Q: The site on this HTH marR-type domain-containing protein mixes greasy helical surfaces with arginines, histidines and hydroxyl groups. How does a 66-residue minibinder cover the nonpolar parts while giving the polar groups partners in place of water?

Target sequence: MAPLYASDIGLDSRFMADSESNAAEVAELAEGLHRALSKLFAMLRRGDPSGAAAGDLTLAQLSILVTLLDQGPIRMTDLAAHERVRTPTTTVAIRRLEKVGLVKRSRDPSDLRAVLVDITPRGRAVHGESLANRRAALAAMLSQLPESDLDTLMKALAPLERLASGDPTSGPAGVPPARKEA

Starting binder: MKSELDRLYEDFLERVEKAPKPISLGDYAAARYGYEFIKKNGETPAALFLFSAFLQSILDYLNEEQ

Co-folded model of the target and the binder:
């Protein structure tokens, strides 16, 4: 049963729909997709027990941990400079992180006056376990869907990847393909 | 001069600091790596859209009352 209104003007709507109904559909899809992704990410987060493993850390302490994941081991003074804070402030944060087992201090073997700071294996594991837990939670959630929904989601993977990469079919947003020079 | 990405990320960090729940290391790292990746590889509308959905999901969780 087609709606009487839509079917009666369907030919006229089809000829004119190319300019305006597409824009309305895109806007509705964008709002719905943004909301759905936000909710999905939140659900995965609730199912991740590793999220609480590190205790209550401040943003400053979390910033230090991520810097150490990337650049550790690093000298205390260089870490403080990277975080744009004074060294005593960094020392206080490091003491807290050591207490919870996420960071360790040592002497620089090339300069025994310098203190090196690095993330511990436990700190690396806390970071790495979160991704695995969320993937497992997502798989469990997907396994509860009807096969028709799984089929639909499989078909959506390609367009989602195109969105994430800035797919050439829609063209770069005024930027040449050789952007690595910029 | 602040890009749309910088404004989005700074607003996120401000809201994280004011939230009643603490952010996990995993979520903080993902947000920071996402910011750095987009900043390095280009602030496309699609990247900002997906990143904002991810950041909003963190804020929603941190503001839940349980």
């Amino acid at each position: 049963m087609a709606p009487l209104y839509a079917s009666d003007i369907g030919l006229d709507s089809r000829f004119m729909a190319d300019s305006e109904s597409n824009a309305a559909e895109v806007a509705e899809l964008a709002e719905g997709l943004h909301r759905a992704l936000s909710k999905l990410f939140a659900m995965l987060r609730r199912g991740d027990p590793s999220g609480a493993a590190a205790g209550d850390l401040t943003l400053a302490q979390l910033s230090i941990l991520v810097t150490l994941l990337d650049q550790g081991p690093i000298r205390m003074t260089d870490l403080a400079a990277h975080e744009r804070v004074r060294t005593p402030t960094t020392t206080v944060a490091i003491r807290r992180l050591e207490k919870v087992g996420l960071v360790k201090r040592s002497r620089d073997p090339s300069d025994l006056r310098a203190v090196l700071v690095d993330i511990t294996p436990r700190g690396r594991a806390v970071h790495g376990e979160s991704l695995a837990n969320r993937r497992a939670a997502l798989a469990a959630m997907l396994s509860q869907l009807p096969e028709s929904d799984l089929d639909t989601l499989m078909k959506a993977l390609a367009p989602l990847e195109r969105l994430a990469s800035g797919d050439p079919t829609s063209g770069p947003a005024g930027v040449p393909p050789a952007r690595k020079e910029a | 001069m602040k890009s749309e990405l910088d404004r989005l990320y700074e607003d996120f960090l401000e809201r994280v600091e004011k939230a009643p729940k603490p952010i996990s290391l995993g979520d903080y790292a993902a947000a920071r790596y996402g910011y750095e990746f987009i900043k390095k590889n280009g602030e496309t509308p699609a990247a900002l859209f997906l990143f904002s959905a991810f950041l909003q999901s963190i804020l929603d969780y941190l503001n839940e009352e349980q």

A: At the start, binder helix 2 lies along target L59, L62 and V66, helix 3 runs past target H34 and F41, and binder D27 forms salt bridges with target R45 and R134. All structures and binding effects here are inferred by computation, not observed. Each step makes replacements in the best binder so far, called the reference.

Q: Binder S24 rests against target G51, L50 grazes target L37, and Q56 grazes target S38. Binder S57 meets target S38 and F41 and hydrogen-bonds to R45. I propose that S24→E + L50→M + Q56→F + S57→N would impair recognition. True?

A: True, predicted recognition is impaired, so the reference stays. Binder E24 gains a salt bridge to target R134 but sits near the like-charged D48. Binder M50 reaches target L37, F56 finds no steady partner, and N57 loses the backbone hydrogen bond to target R45. Binder S52 and A53 also lose hydrogen bonding. Repulsion and disturbed polar contacts may outweigh the gains.

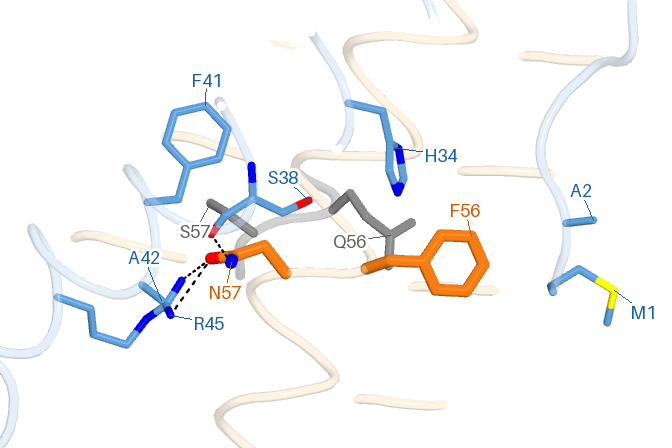
S57→N and Q56→F near target H34, S38, F41 and R45, with old side chains gray, new ones orange and target residues blue. These views use one predicted model apiece and draw its polar contacts as dashes; a bond that most other predictions lack is treated as absent in the text.

Q: Binder Y28 nestles among target L59, L62, S63 and V66, while Y33 touches target V66 and hydrogen-bonds to D70. Binder F49 meets target A30 and H34, and Q56 skims target S38. Can you tell me whether Y28→S + Y33→N + F49→W + Q56→L damages the interface?

A: Yes, predicted binding suffers greatly, and the variant is dropped. No reliable bound arrangement emerges. Removing both tyrosine rings plausibly strips helix 2 of its packing, though no replacement can be blamed alone.

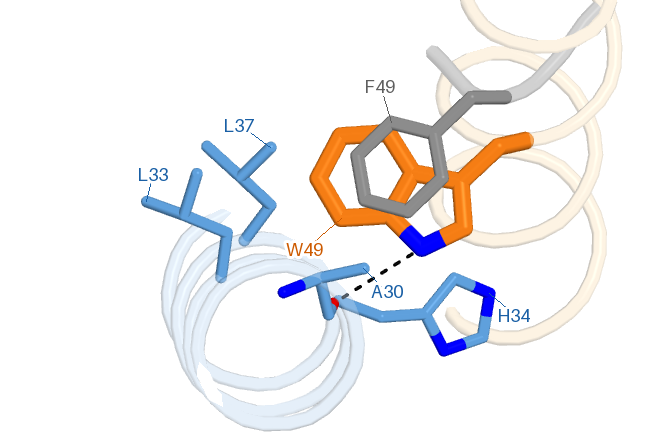
F49→W beside target A30, L33, H34 and L37.

Q: Binder I58 leans on target R45. How would you summarise the consequence of I58→V?

A: Essentially unaltered binding is predicted, and the reference stays. The shorter valine only brushes target R45, suggesting that this contact contributes little.

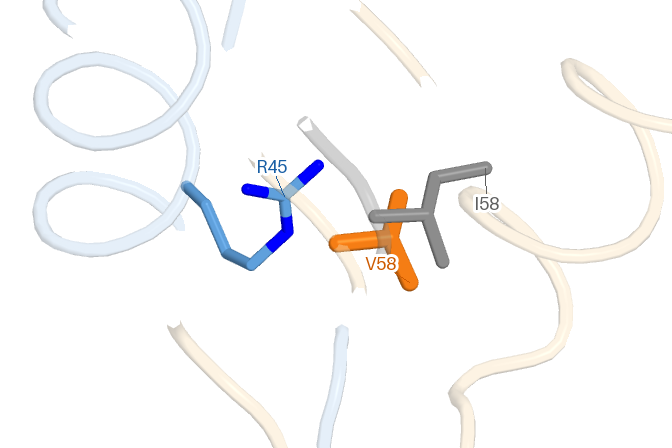
I58→V beside target R45.

Q: Binder S52 hydrogen-bonds to target H34. Would you tag S52→Q as better, worse or a tie?

A: A predicted tie, so serine remains. Glutamine has no lasting target contact, and the backbone of binder A53 loses its hydrogen bonds to target H34 and S38. These bonds seem dispensable.

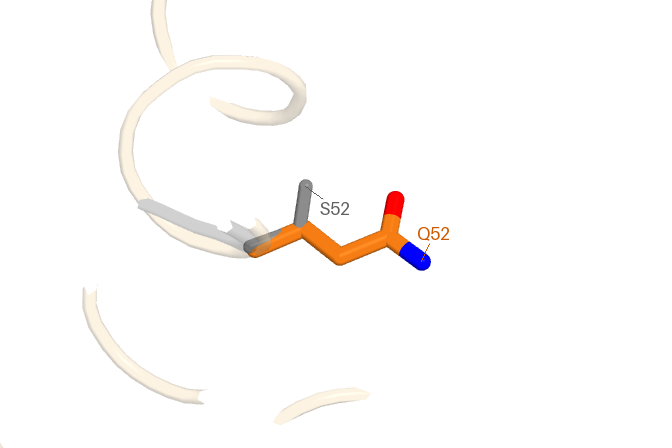
S52→Q, with the old binder laid onto the new pose.

Q: Binder F37 has no steady partner, and F49 touches target A30 and H34. Binder A53 rests on target H34, with backbone hydrogen bonds to it and S38, while I58 meets target R45. Is the effect of F37→Y + F49→W + A53→V + I58→V on affinity positive, negative or null?

A: Positive in the prediction, and this becomes the reference. Binder W49 lies against target L33, H34 and L37, and V53 against target H34, L37 and F41. Binder Y37 grazes target A164 and S165, and V58 grazes target R45. Binder L50 now reaches target L163, while S52 loses its hydrogen bond. Fuller nonpolar coverage of the target helix probably explains the combined gain.

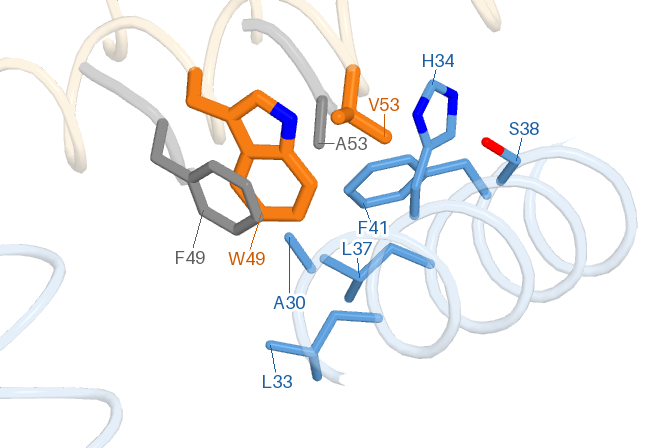
F49→W and A53→V against target L33, H34, L37 and F41.

Q: Binder W49 now covers target L33, H34 and L37. With W49→F, would you call the binder stronger or weaker?

A: Neither; computed binding is comparable, and tryptophan stays. Phenylalanine keeps only target H34, so the larger ring appears unnecessary for the preceding gain.

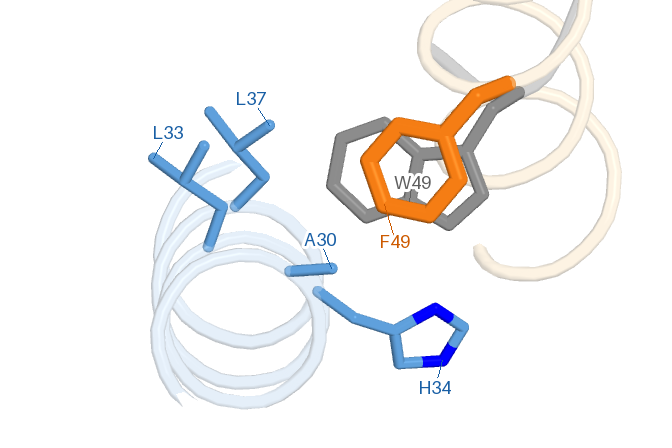
W49→F beside target A30, L33, H34 and L37.

Q: Binder L13 touches target L59, D27 pairs with target R45 and R134, Y28 sits among target L59, L62, S63 and V66, and F54 meets target F41. Is it true that L13→I + D27→E + Y28→Q + F54→W would impair recognition?

A: True, and severely so in the prediction. The variant is set aside, with no dependable pose to inspect. Losing the ring of binder Y28 is again a suspect, but the other replacements could contribute.

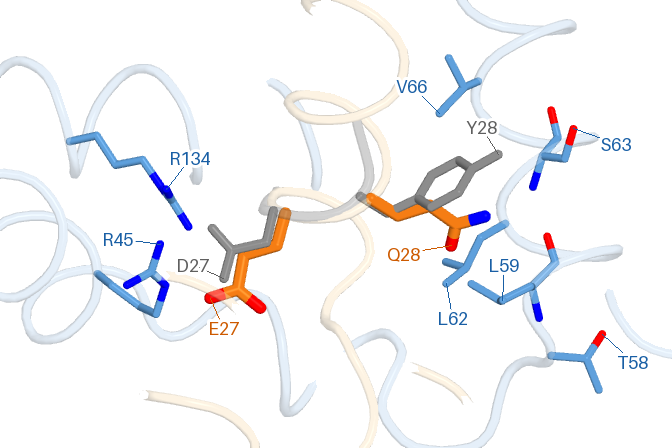
Y28→Q and D27→E, with the variant laid onto the earlier design's pose, near target R45, L59, L62, V66 and R134.

Q: Binder P22 skims target G55, and A29 skims target V66 and H127. Binder A46 and L50 both contact target L163, with L50 also on target A164. Does P22→K + A29→S + A46→V + L50→F damage the interface?

A: No, binding is expected to hold, and the reference is unchanged. Binder K22 meets target D56, S29 hydrogen-bonds to target H127, F50 shifts to target L37, and V46 loses steady contact. Gains and losses may cancel, or each may be small.

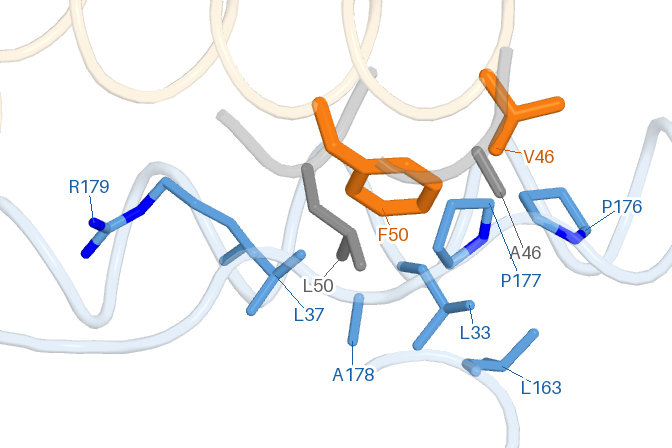
L50→F and A46→V near target L33, L37, L163 and P176.

Q: Binder S24 lightly touches target G51 and R134. In brief, what does S24→A do to binding?

A: Modelled binding is about the same, so serine stays. Alanine settles against target G51, and the hydroxyl seems unneeded.

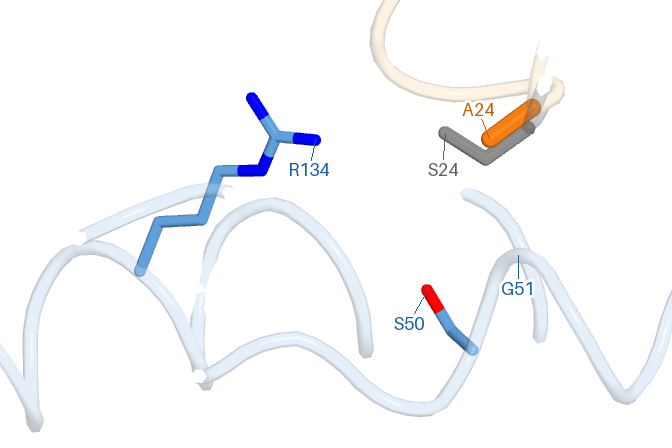
S24→A near target S50, G51 and R134.

Q: Binder A46 sits against target L163. Is A46→G better, worse or a tie?

A: Better, as computed, and glycine joins the reference. It only grazes target L163 and A164, so the contacts do not explain the gain. Removing the methyl group might let this end of helix 3 settle more comfortably.

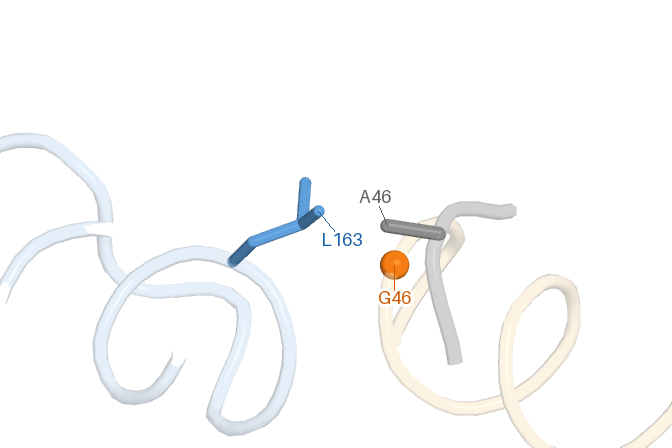
A46→G beside target L163.

Q: Binder E17 touches target L59, and D27 bridges target R45 and R134. Binder Y33 engages target V66 and D70, and S57 engages target F41 and R45. Is the effect of E17→K + D27→Y + Y33→M + S57→I positive, negative or null?

A: Strongly negative for predicted affinity, so none is kept. The binder cannot be placed with confidence. These replacements remove the charge and hydroxyls that served target R45, R134 and D70, a plausible collective cause.

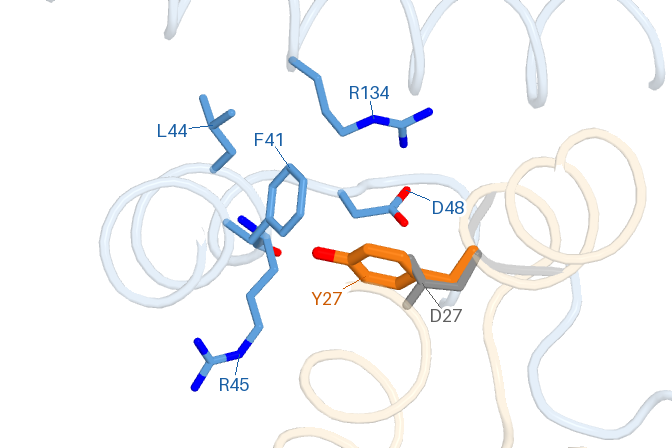
D27→Y near target F41, R45, D48 and R134.

Q: Binder G26 brushes target S130 and R134, and D27 pairs with target R45 and R134. Binder Y33 meets target V66 and D70, and Y61 lies along target R45. Would G26→Q + D27→Y + Y33→K + Y61→E make a stronger or weaker binder?

A: Much weaker, by prediction, and the reference stands. No trustworthy complex emerges. This step shares with the previous one the loss of binder D27 and Y33, which suggests that their polar contacts matter without isolating either.

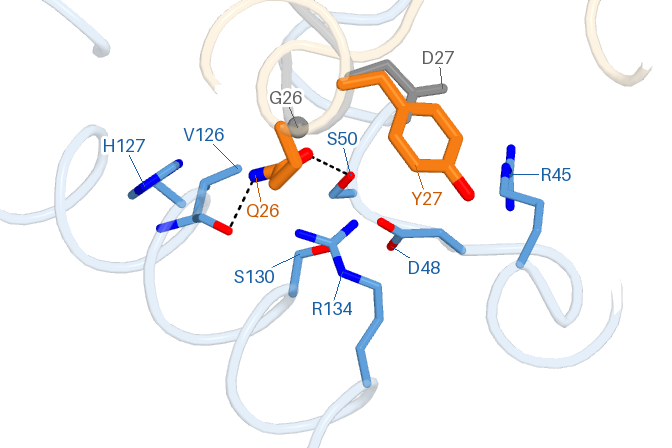
G26→Q and D27→Y near target R45, D48, S130 and R134.

Q: Binder S57 touches target F41 and hydrogen-bonds to R45 through both backbone and side chain. Suppose I say S57→D would impair recognition. True?

A: True, modelled recognition is impaired, and serine stays. Aspartate keeps target F41 and forms a salt bridge with R45 in place of the earlier hydrogen bonds, while binder Y33 loses its packing against target D70. Drawing a charge out of water beside an aromatic ring may cost more than the bridge repays.

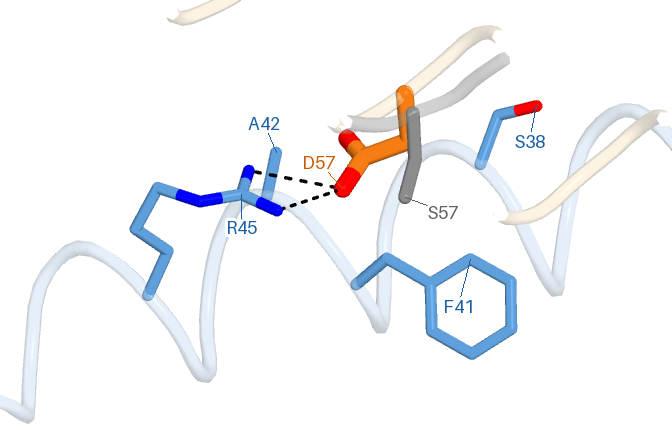
S57→D beside target S38, F41, A42 and R45.

Q: Binder P22, in a loop, makes glancing contact with target D56. Can you say whether P22→L harms the interface?

A: No, predicted binding holds, and proline is retained. Leucine rests more fully on target D56, while binder S57 loses its backbone hydrogen bond to target R45. This loop position seems tolerant.

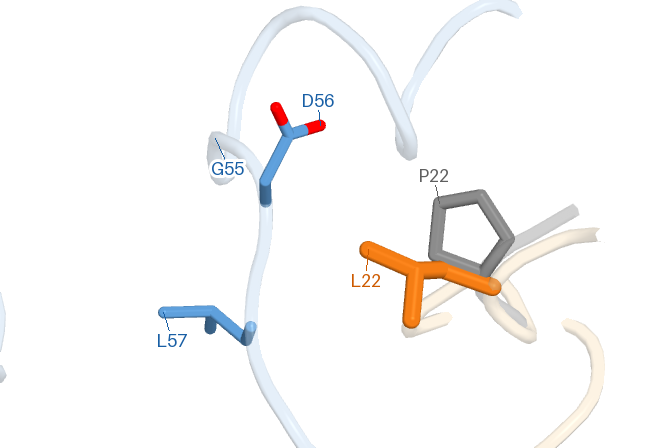
P22→L near target G55, D56 and L57.

Q: Binder loop residue T44 hydrogen-bonds to the backbone of target A164 and touches S165 and G166. How would you sum up T44→N?

A: Practically unaltered binding is expected, so threonine stays. Asparagine loses target S165 but keeps G166 and the bond to A164, which may be enough here.

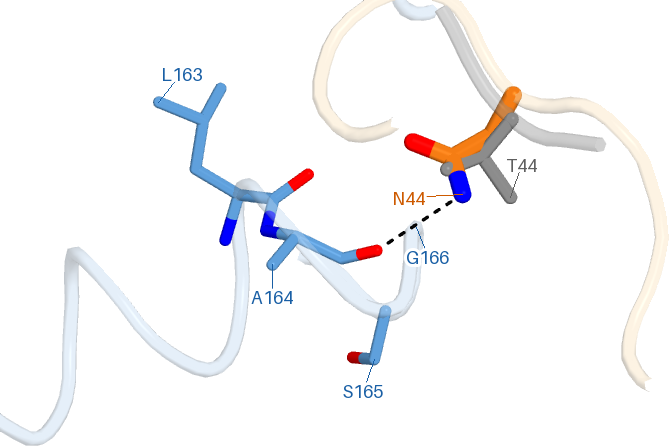
T44→N beside target L163, A164, S165 and G166.

Q: Binder Y28 occupies the patch formed by target L59, L62, S63 and V66. Which tag fits Y28→W: better, worse or tie?

A: Worse, by a large predicted margin, so tyrosine stays. Tryptophan touches the same residues, binder P22 gains contact with target G55, and the backbone of G26 hydrogen-bonds to target S50. These contacts do not account for the loss. The bulkier ring may simply fit the patch less well.

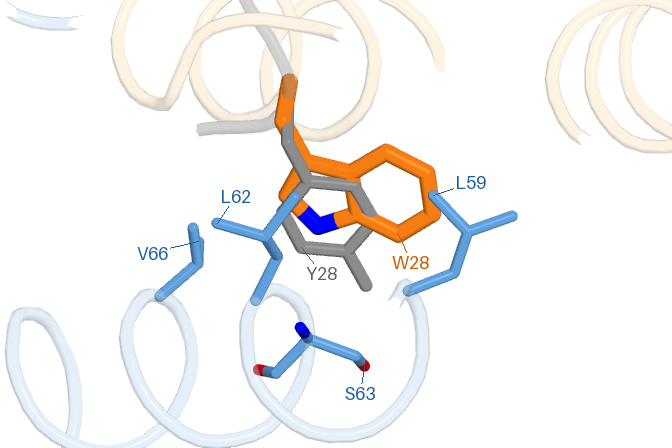
Y28→W among target L59, L62, S63 and V66.

Q: Binder G26, in helix 2, only skims target S130 and R134. Is the effect of G26→F on affinity positive, negative or null?

A: Positive, as modelled, and phenylalanine enters the reference. Its ring lies against target S130, L131 and R134. It probably buries surface that glycine leaves open, since both leucine and the hydrocarbon stretch of arginine suit an aromatic partner.

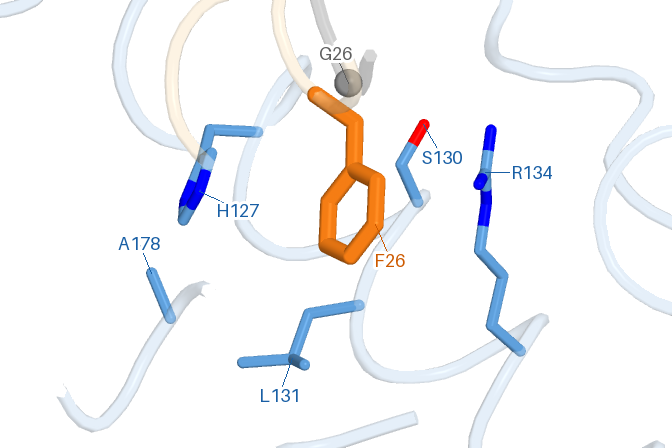
G26→F near target H127, S130, L131 and R134.

Q: Binder Y37 now rests against target P176. Would Y37→F give a stronger or weaker binder?

A: Neither; predicted binding is comparable, and tyrosine is kept. Phenylalanine leaves target P176 and just brushes A164, so neither that proline contact nor the hydroxyl seems important.

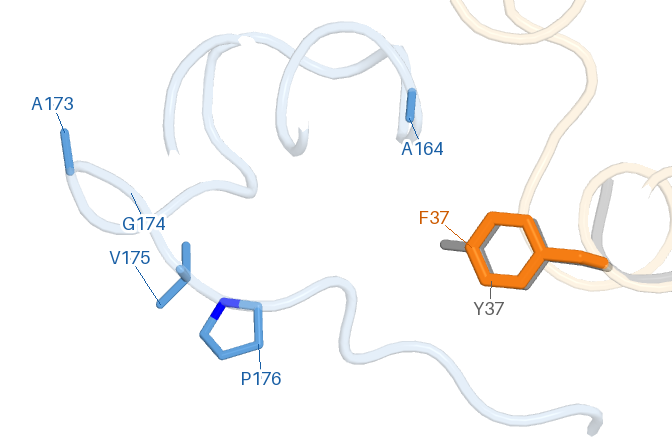
Y37→F near target A164, V175 and P176.

Q: Which design is best overall?

A: The one carrying G26→F + F37→Y + A46→G + F49→W + A53→V + I58→V. It is predicted to bind far better than the start, with a confidently modelled interface.

Final binder: MKSELDRLYEDFLERVEKAPKPISLFDYAAARYGYEYIKKNGETPGALWLFSVFLQSVLDYLNEEQ

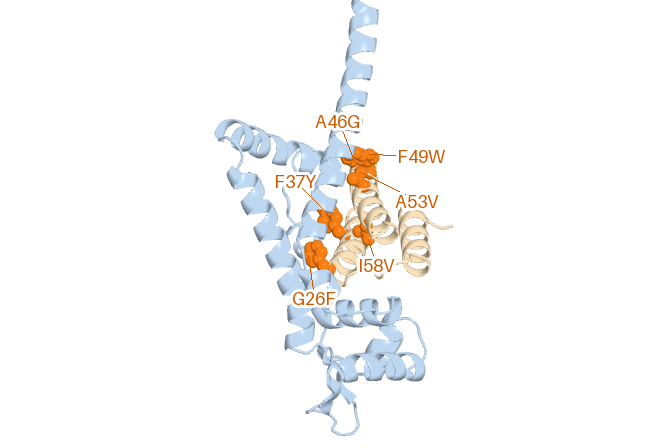
The whole final complex, with the target pale blue, the binder pale orange and side chains that differ from the start as orange spheres.

Q: What does this target want from a binder?

A: On binder helix 2, the predictions favor phenylalanine at 26, against target S130, L131 and R134, and tyrosine at 28, against target L59, L62, S63 and V66. Single replacements support both. They also favor keeping binder D27 for target R45 and R134, and Y33 for target V66 and D70, though that evidence comes from grouped replacements. Binder L25 adds nonpolar packing and R32 hydrogen-bonds to target S63 and T67, but neither is varied.

On binder helix 3, they favor glycine at 46, near target L163, and a small neutral serine at 57, beside target F41 and R45. Nonpolar side chains at binder 49 and 53 cover the helix around target H34. Binder V53 is the likeliest source of its group's gain, since changes at 37, 49 and 58 are each neutral alone, but it is never isolated.

The predictions argue against tryptophan at binder 28, aspartate at 57, and combinations that remove D27, Y28 or Y33, while loop positions 22, 24 and 44 tolerate the single replacements tried. Overall, they favor covering open nonpolar surface while preserving the polar pairings around target R45. An extra contact or salt bridge does not by itself improve predicted binding.